Nanobody mutations at a charged site on the Ignisphaera aggregans Cren protein

The site on the Cren protein from Ignisphaera aggregans posed a problem of mixed chemistry. Acidic and basic side chains lay close together, beside small nonpolar residues and exposed loop backbone, so a charge that suited one target residue could repel its neighbour.

Target sequence: MGLKHKKYIYVARADGYYVKIRVLKSRTDEESRYMVIGPKVREPPLNAQVIREDQLPDKIKTELYTV

Starting nanobody: EVQLVESGGGLVQAGGSLRLSCAASGRTDGLDSMGWFRQAPGKERTFVARIYFPDGSTYYADSVKGRFTISRDNAKNTVYLQMNSLKPEDTAIYYCAAAGNGYRLLRFTYWGQGTQVTVSS

A model of the two together, with the target as the first chain:
Amino acid sequence: MGLKHKKYIYVARADGYYVKIRVLKSRTDEESRYMVIGPKVREPPLNAQVIREDQLPDKIKTELYTV
Amino acid sequence: EVQLVESGGGLVQAGGSLRLSCAASGRTDGLDSMGWFRQAPGKERTFVARIYFPDGSTYYADSVKGRFTISRDNAKNTVYLQMNSLKPEDTAIYYCAAAGNGYRLLRFTYWGQGTQVTVSS
Repeated sequence: MGLKHKKYIYVARADGYYVKIRVLKSRTDEESRYMVIGPKVREPPLNAQVIREDQLPDKIKTELYTV
Repeated sequence: EVQLVESGGGLVQAGGSLRLSCAASGRTDGLDSMGWFRQAPGKERTFVARIYFPDGSTYYADSVKGRFTISRDNAKNTVYLQMNSLKPEDTAIYYCAAAGNGYRLLRFTYWGQGTQVTVSS
């Protein structure tokens, strides 16, 4: 799997923390497209792409809160 | 600059209800969400609830789900926290917080001074 098919972004949790995730764009199954990396942080890196959690599958949303 | 003012705190018996209000004033057109946090004596401040303005979606801490409801009055830039079935464990200073839609998207940058809620057994 090439590096161009991997992307790291941050998810803003509703409680004010951010969690790093990996996006595997080559995966067609939505639940396997995302990998929760963590740890949770109060501030993402400068210029990081940040999304709300509501764009993610329910399984992944649940995992965001285990880190 | 945004100013947040909480009201509605007080003393209530366990099992009772209370409604908190948070009025936002100043440059409120850039706000994306508002929420509530609480801090018990000697404890860290913890998340309670959040409402996002664009779609109205709401989020709750597990400890308050089914008992607390956050809502918004769009016309008044006011957010409410309806607290039902109150327990002594809910005793805390409740803080209103707001996040802008700018640079650090969804970060809570504005805070009120807090309102005390005391739940007696």

All structures and binding outcomes here came from modelling, and none was measured. Numbering runs sequentially along each chain, without an antibody scheme, and residues belong to the nanobody unless marked as the target's. Each variant was made from, and compared with, the working design, meaning the best one so far.

Combining Y59R in CDR2 with L106F and F108T in CDR3 gave a large predicted loss. Y59 had rested against target A14 and E53, L106 against target A12 and R52, and F108 had grazed target A14. The variant could not be placed reliably, so the loss could not be traced to one mutation.

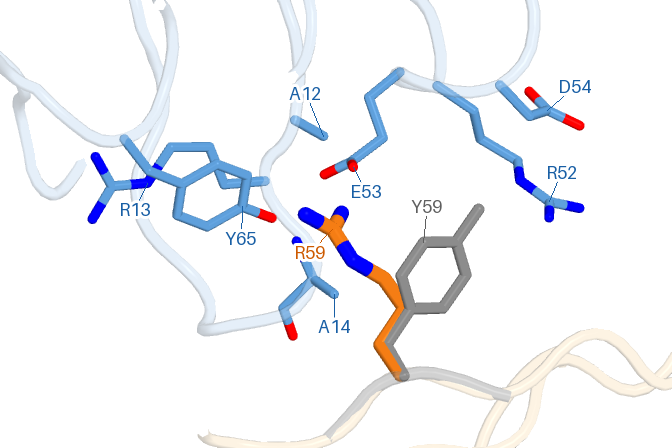
Y59R near target A14, R52 and E53, with the old side chain gray, the new one orange and target residues blue. These views use one predicted model apiece and draw its polar contacts as dashes; only those that persist from model to model count as bonds in the text.

R104Q, in CDR3, ranked worse. The arginine had hydrogen-bonded to the backbone of target P45 and lain against target L46, whereas glutamine only brushed target A48 and V50. Arginine's reach and hydrogen-bond donors probably suited the exposed carbonyls of this target loop.

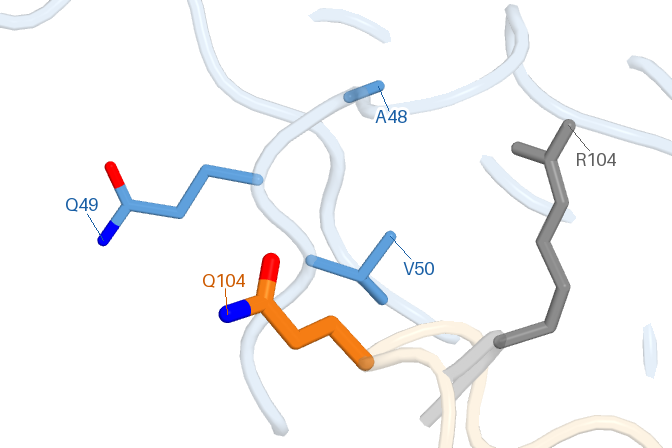
R104Q beside target A48, Q49 and V50.

With Y52E and D55W in CDR2 and F108Y in CDR3, the modelled interface deteriorated sharply. Y52 had leaned on target R52, and D55 had formed a salt bridge with it. No dependable pose emerged to show whether glutamate could replace either contact.

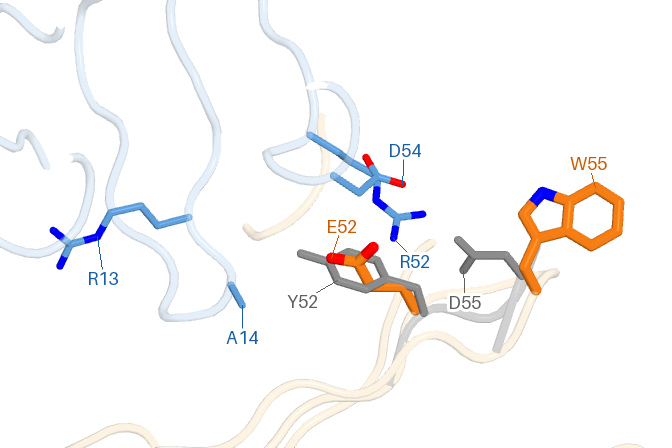
Y52E and D55W near target R52 and D54.

Predicted affinity fell with R104L, and the binding pose became uncertain. A leucine side chain cannot donate the hydrogen bond that arginine had made to target P45. Together with the glutamine result, this suggested that the position needed both length and polarity.

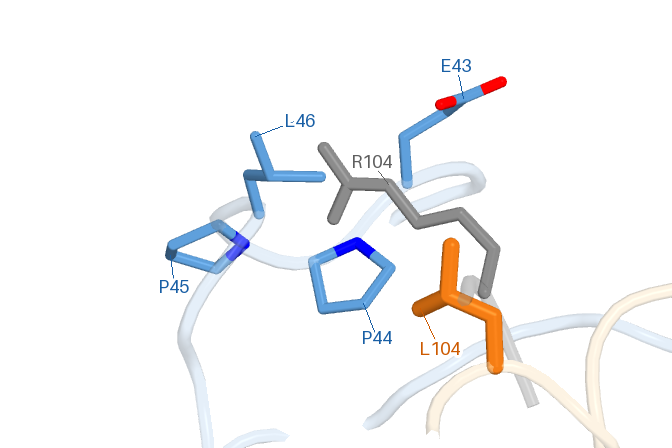
R104L near target E43, P44, P45 and L46.

The variant carrying R50D in CDR2 with Y103F and R104I in CDR3 ranked far worse and had no convincing pose. R50 had touched target A14 and hydrogen-bonded to its backbone, while Y103 had no stable contact. Losing the arginines that bound target backbone was a plausible cause.

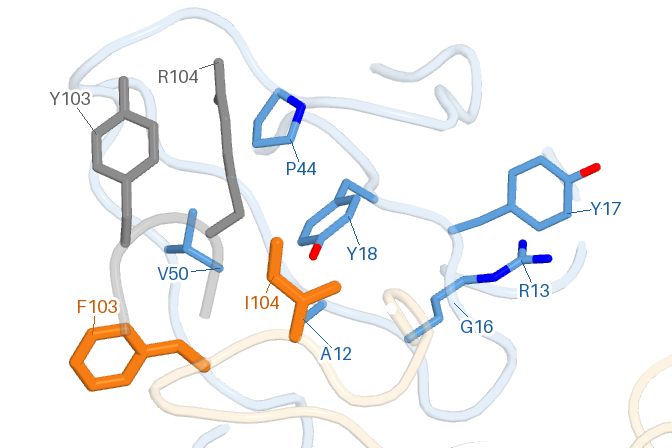
R104I and Y103F near target Y18, P44 and V50.

R50D, D55Y and L106M together were expected to reduce affinity greatly. They replaced the hydrogen-bond donor to target A14, the acid paired with target R52 and the leucine against target A12. The model settled on no arrangement, leaving their separate effects unknown.

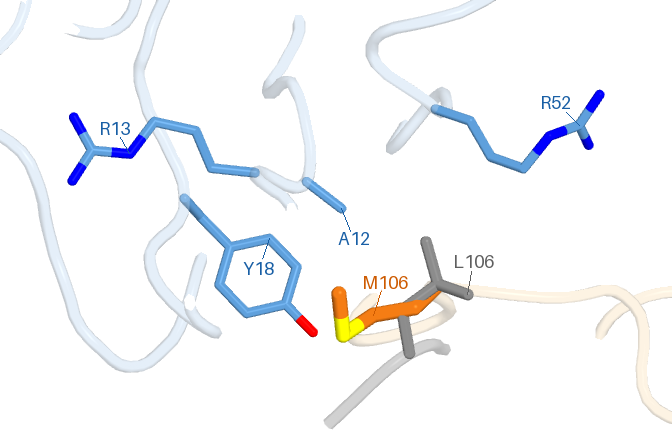
L106M near target A12, Y18 and R52.

L105P, in CDR3, ranked better and became the working design. The backbone of L105 had hydrogen-bonded to target Y18. Proline made no lasting contact, but the backbone of L106 took over that bond. R50 gained a hydrogen bond to the backbone of target R13, and Y59 traded its contact with target E53 for a hydrogen bond to target D54. Proline restricts backbone rotation, so it may have helped by shaping the loop.

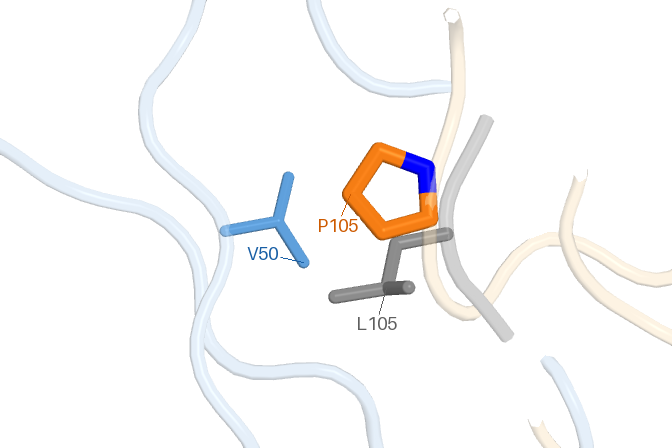
L105P beside target V50.

Y52W brought a predicted loss. Tryptophan lay against target R52 as tyrosine had, but Y59 lost its hydrogen bond to target D54. The larger ring may have shifted CDR2 without adding anything useful.

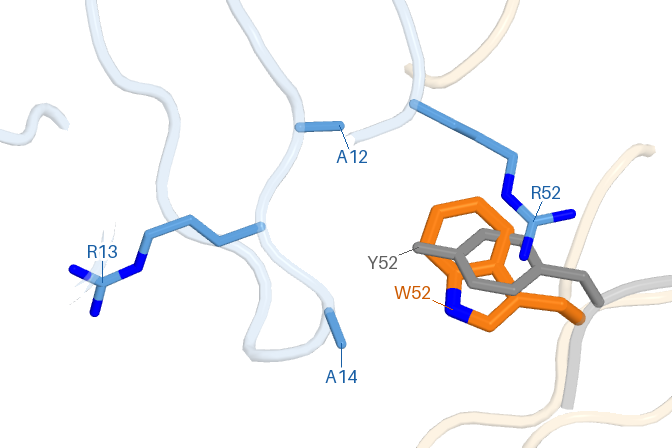
Y52W near target A14 and R52.

Predicted affinity fell steeply with Y52L, S57V and Y59A, all in CDR2. The variant lacked the rings that had met target R52 and A14, as well as the hydroxyl bonded to target D54; S57 had been only marginally involved. Those rings seemed the likelier cause, although no trustworthy pose was available to check.

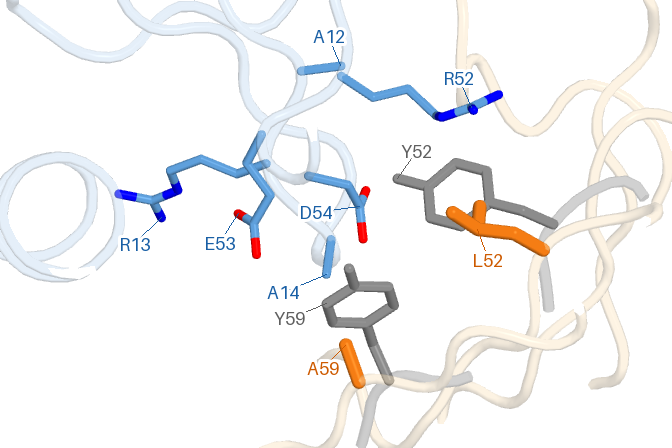
Y52L and Y59A near target A14, R52, E53 and D54.

F53L in CDR2, with G100A and Y103G in CDR3, ranked far worse and left the pose unresolved. None of these positions had held a persistent target contact, so the contacts did not explain the result.

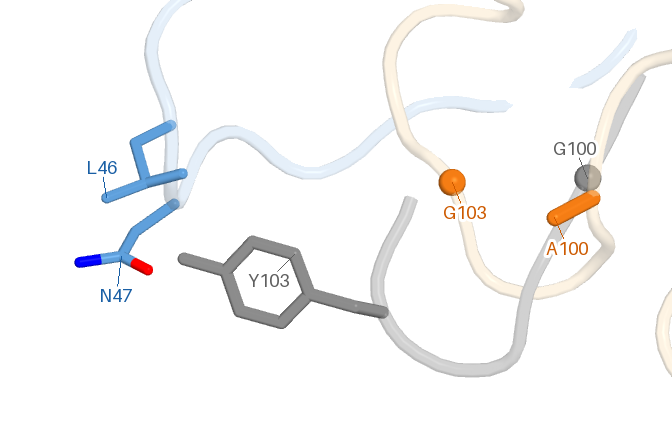
Y103G and G100A near target L46 and N47.

The modelled interface improved with P54D, D55N and G100A, and all three were carried forward. P54 had made no stable contact, but the new aspartate took over the salt bridge to target R52 from position 55. There, asparagine hydrogen-bonded to target R52 and target D54, where the old aspartate had sat near a like charge. Moving the acid plausibly kept the attraction and eased the repulsion, though no mutation was isolated. A100 stayed clear of the target. Y59 regained target E53, while the contacts of R50 with target R13, R104 with target L46 and L106 with target Y18 were lost.

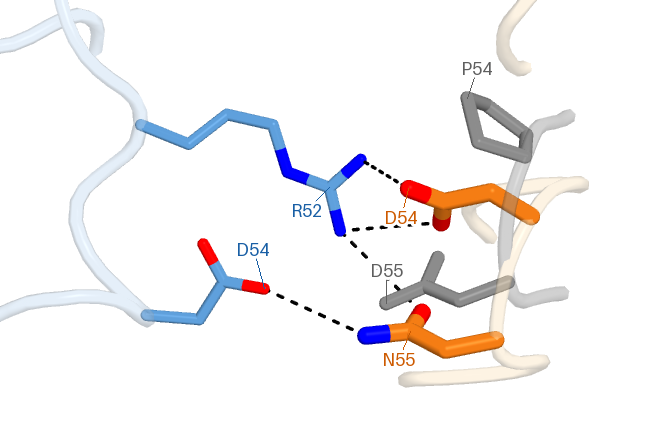
D55N and P54D beside target R52 and D54.

A large predicted loss followed Y52P, R104K and L106M. Y52 and L106 had both pressed against target R52, whereas R104 by then only skimmed target E43, P44 and L46. Proline removed an aromatic ring and could have distorted CDR2, but the pose was too uncertain to assign a cause.

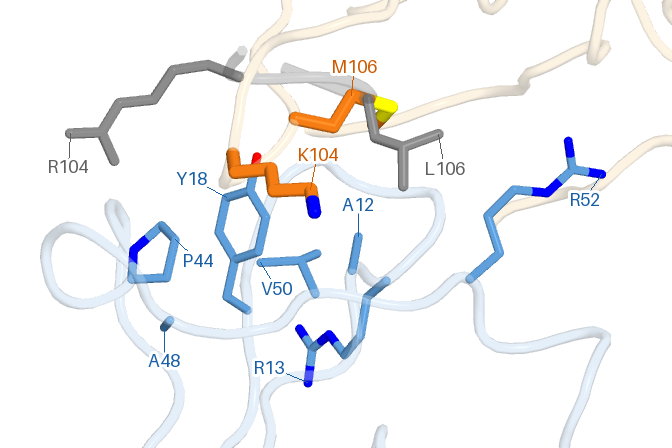
L106M and R104K near target A12, Y18, P44 and R52.

D32E, in CDR1, left predicted affinity essentially unchanged and was not kept. Neither acid made steady contact with the target.

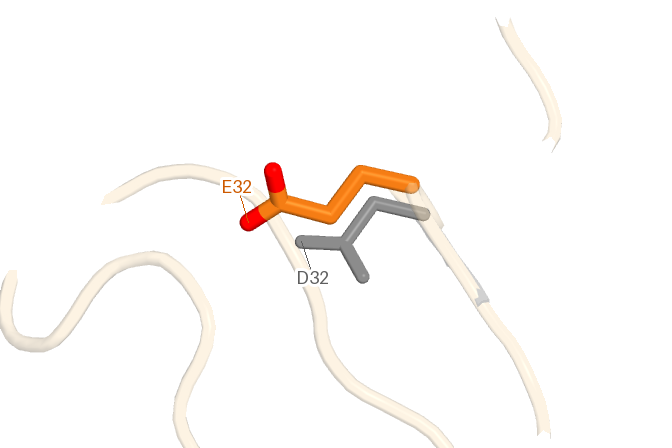
D32E, with no target residue close enough to draw.

L106G ranked about level with the working design, which stayed in place. Leucine's contacts with target A12 and R52 gave way to a faint one with target Y18, and F108 lost contact with target G16. Meanwhile R104 hydrogen-bonded to the backbone of target P45 and A48 and settled against target V50. The gains and losses appeared to cancel.

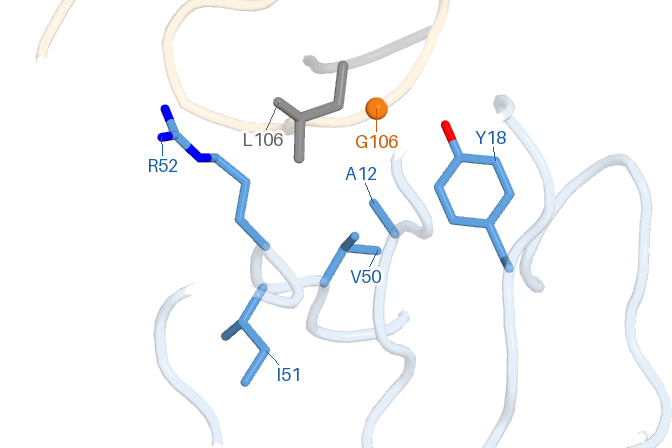
L106G near target A12, Y18, V50 and R52.

With T109V, in CDR3, there was no appreciable predicted gain or loss, and the mutation was set aside. Neither threonine nor the similarly shaped valine engaged the target.

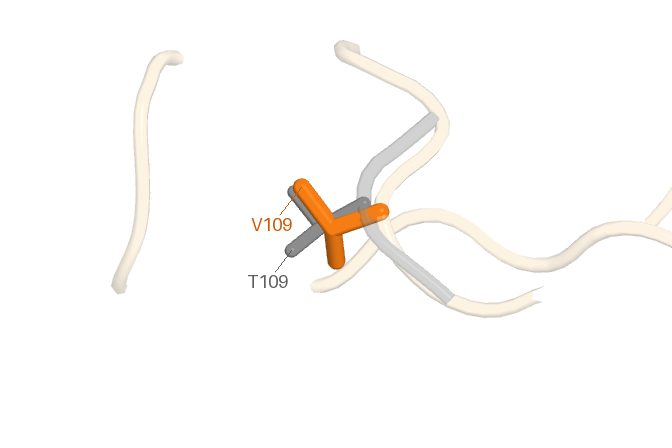
T109V, with no target residue within drawing range.

R50W, R104I and L106F made the modelled interface deteriorate severely, with no credible pose. R50 had been bonded to the backbone of target A14, R104 had been only loosely engaged, and L106 had adjoined target A12 and R52. Lost hydrogen bonding or the crowding of added rings could each have contributed.

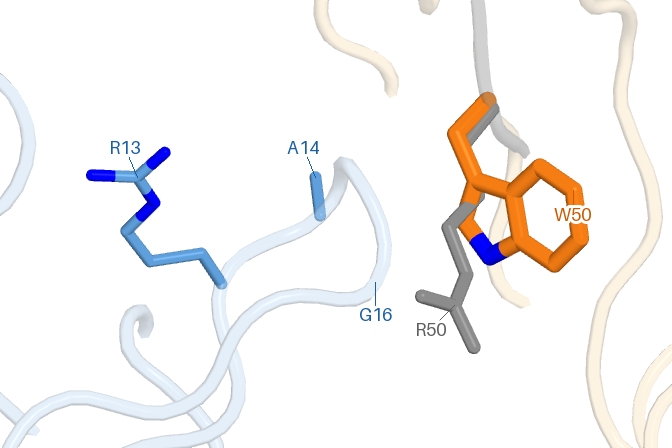
R50W near target R13, A14 and G16.

Predicted affinity rose with D32E, A99S and L106G, and this variant became the working design. E32 now formed a salt bridge with target R52, while N55 lost its hydrogen bond to that residue. G106 only grazed target A12 and Y18, R104 bonded to the backbone of target P45 and A48, and the backbone of P105 bonded to target Y18. D32E and L106G had each been neutral alone, so removing the leucine may have opened a route for glutamate to target R52. S99, in CDR3, made no stable contact, but an indirect contribution could not be excluded.

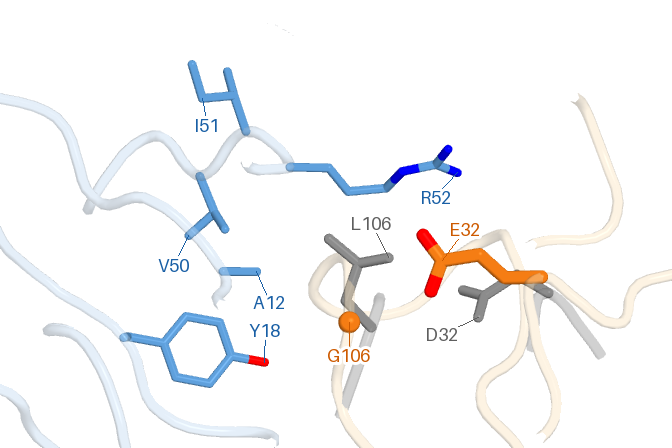
L106G and D32E near target A12, Y18 and R52.

Y52L, D54L and Y59D ranked far worse. Both leucines lost touch with target R52, removing the ring contact and the CDR2 salt bridge. D59 still met target A14 but put negative charge beside target E53. The hydrogen bonds from R50 to target A14 and from N55 to target D54 also disappeared, and new R104 contacts with target P44 and L46 evidently did not compensate.

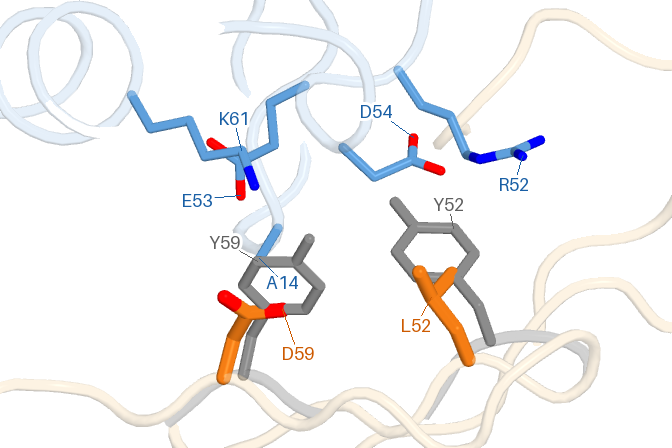
Y59D and Y52L near target A14, R52, E53 and D54.

The best design overall carried D32E, P54D, D55N, A99S, G100A, L105P and L106G. It ranked far better than the starting nanobody, and its interface was predicted with confidence.

Final nanobody: EVQLVESGGGLVQAGGSLRLSCAASGRTDGLESMGWFRQAPGKERTFVARIYFDNGSTYYADSVKGRFTISRDNAKNTVYLQMNSLKPEDTAIYYCAASANGYRPGRFTYWGQGTQVTVSS

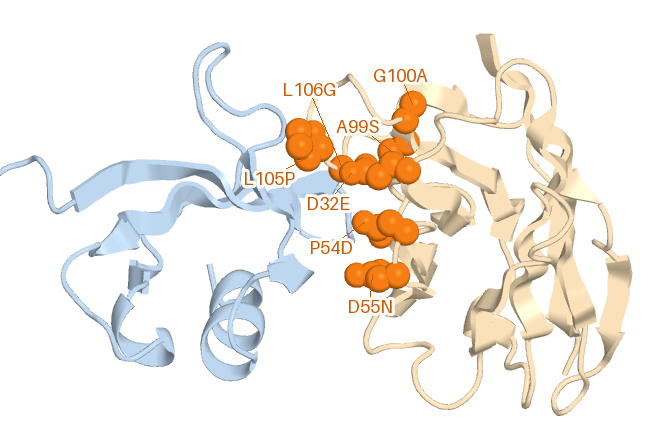
The final complex, with the target pale blue, the nanobody pale orange and side chains that differ from the start as orange spheres.

The predictions favored surrounding target R52 with acids at nanobody positions 32 and 54 and a tyrosine at 52, with a neutral amide at 55 facing target D54. Target A14 was covered by framework F47, R50 and Y59, with R50 also bonding to its backbone. In CDR3, the preferred arrangement had arginine at 104 reaching the backbone of the target loop, proline at 105 against target V50, and glycine at 106 in combination with E32 and S99. R107 paired with target E43, the backbones of P105 and R107 bonded to target Y18, and F108 rested on target G16. F47 and R107 were never varied.

The clearest substitutions to avoid were glutamine or leucine at 104 and tryptophan at 52. With less certainty, because the evidence came from combined mutations, the predictions also argued against replacing R50, removing the CDR2 tyrosines, or placing an acid beside target E53 or D54.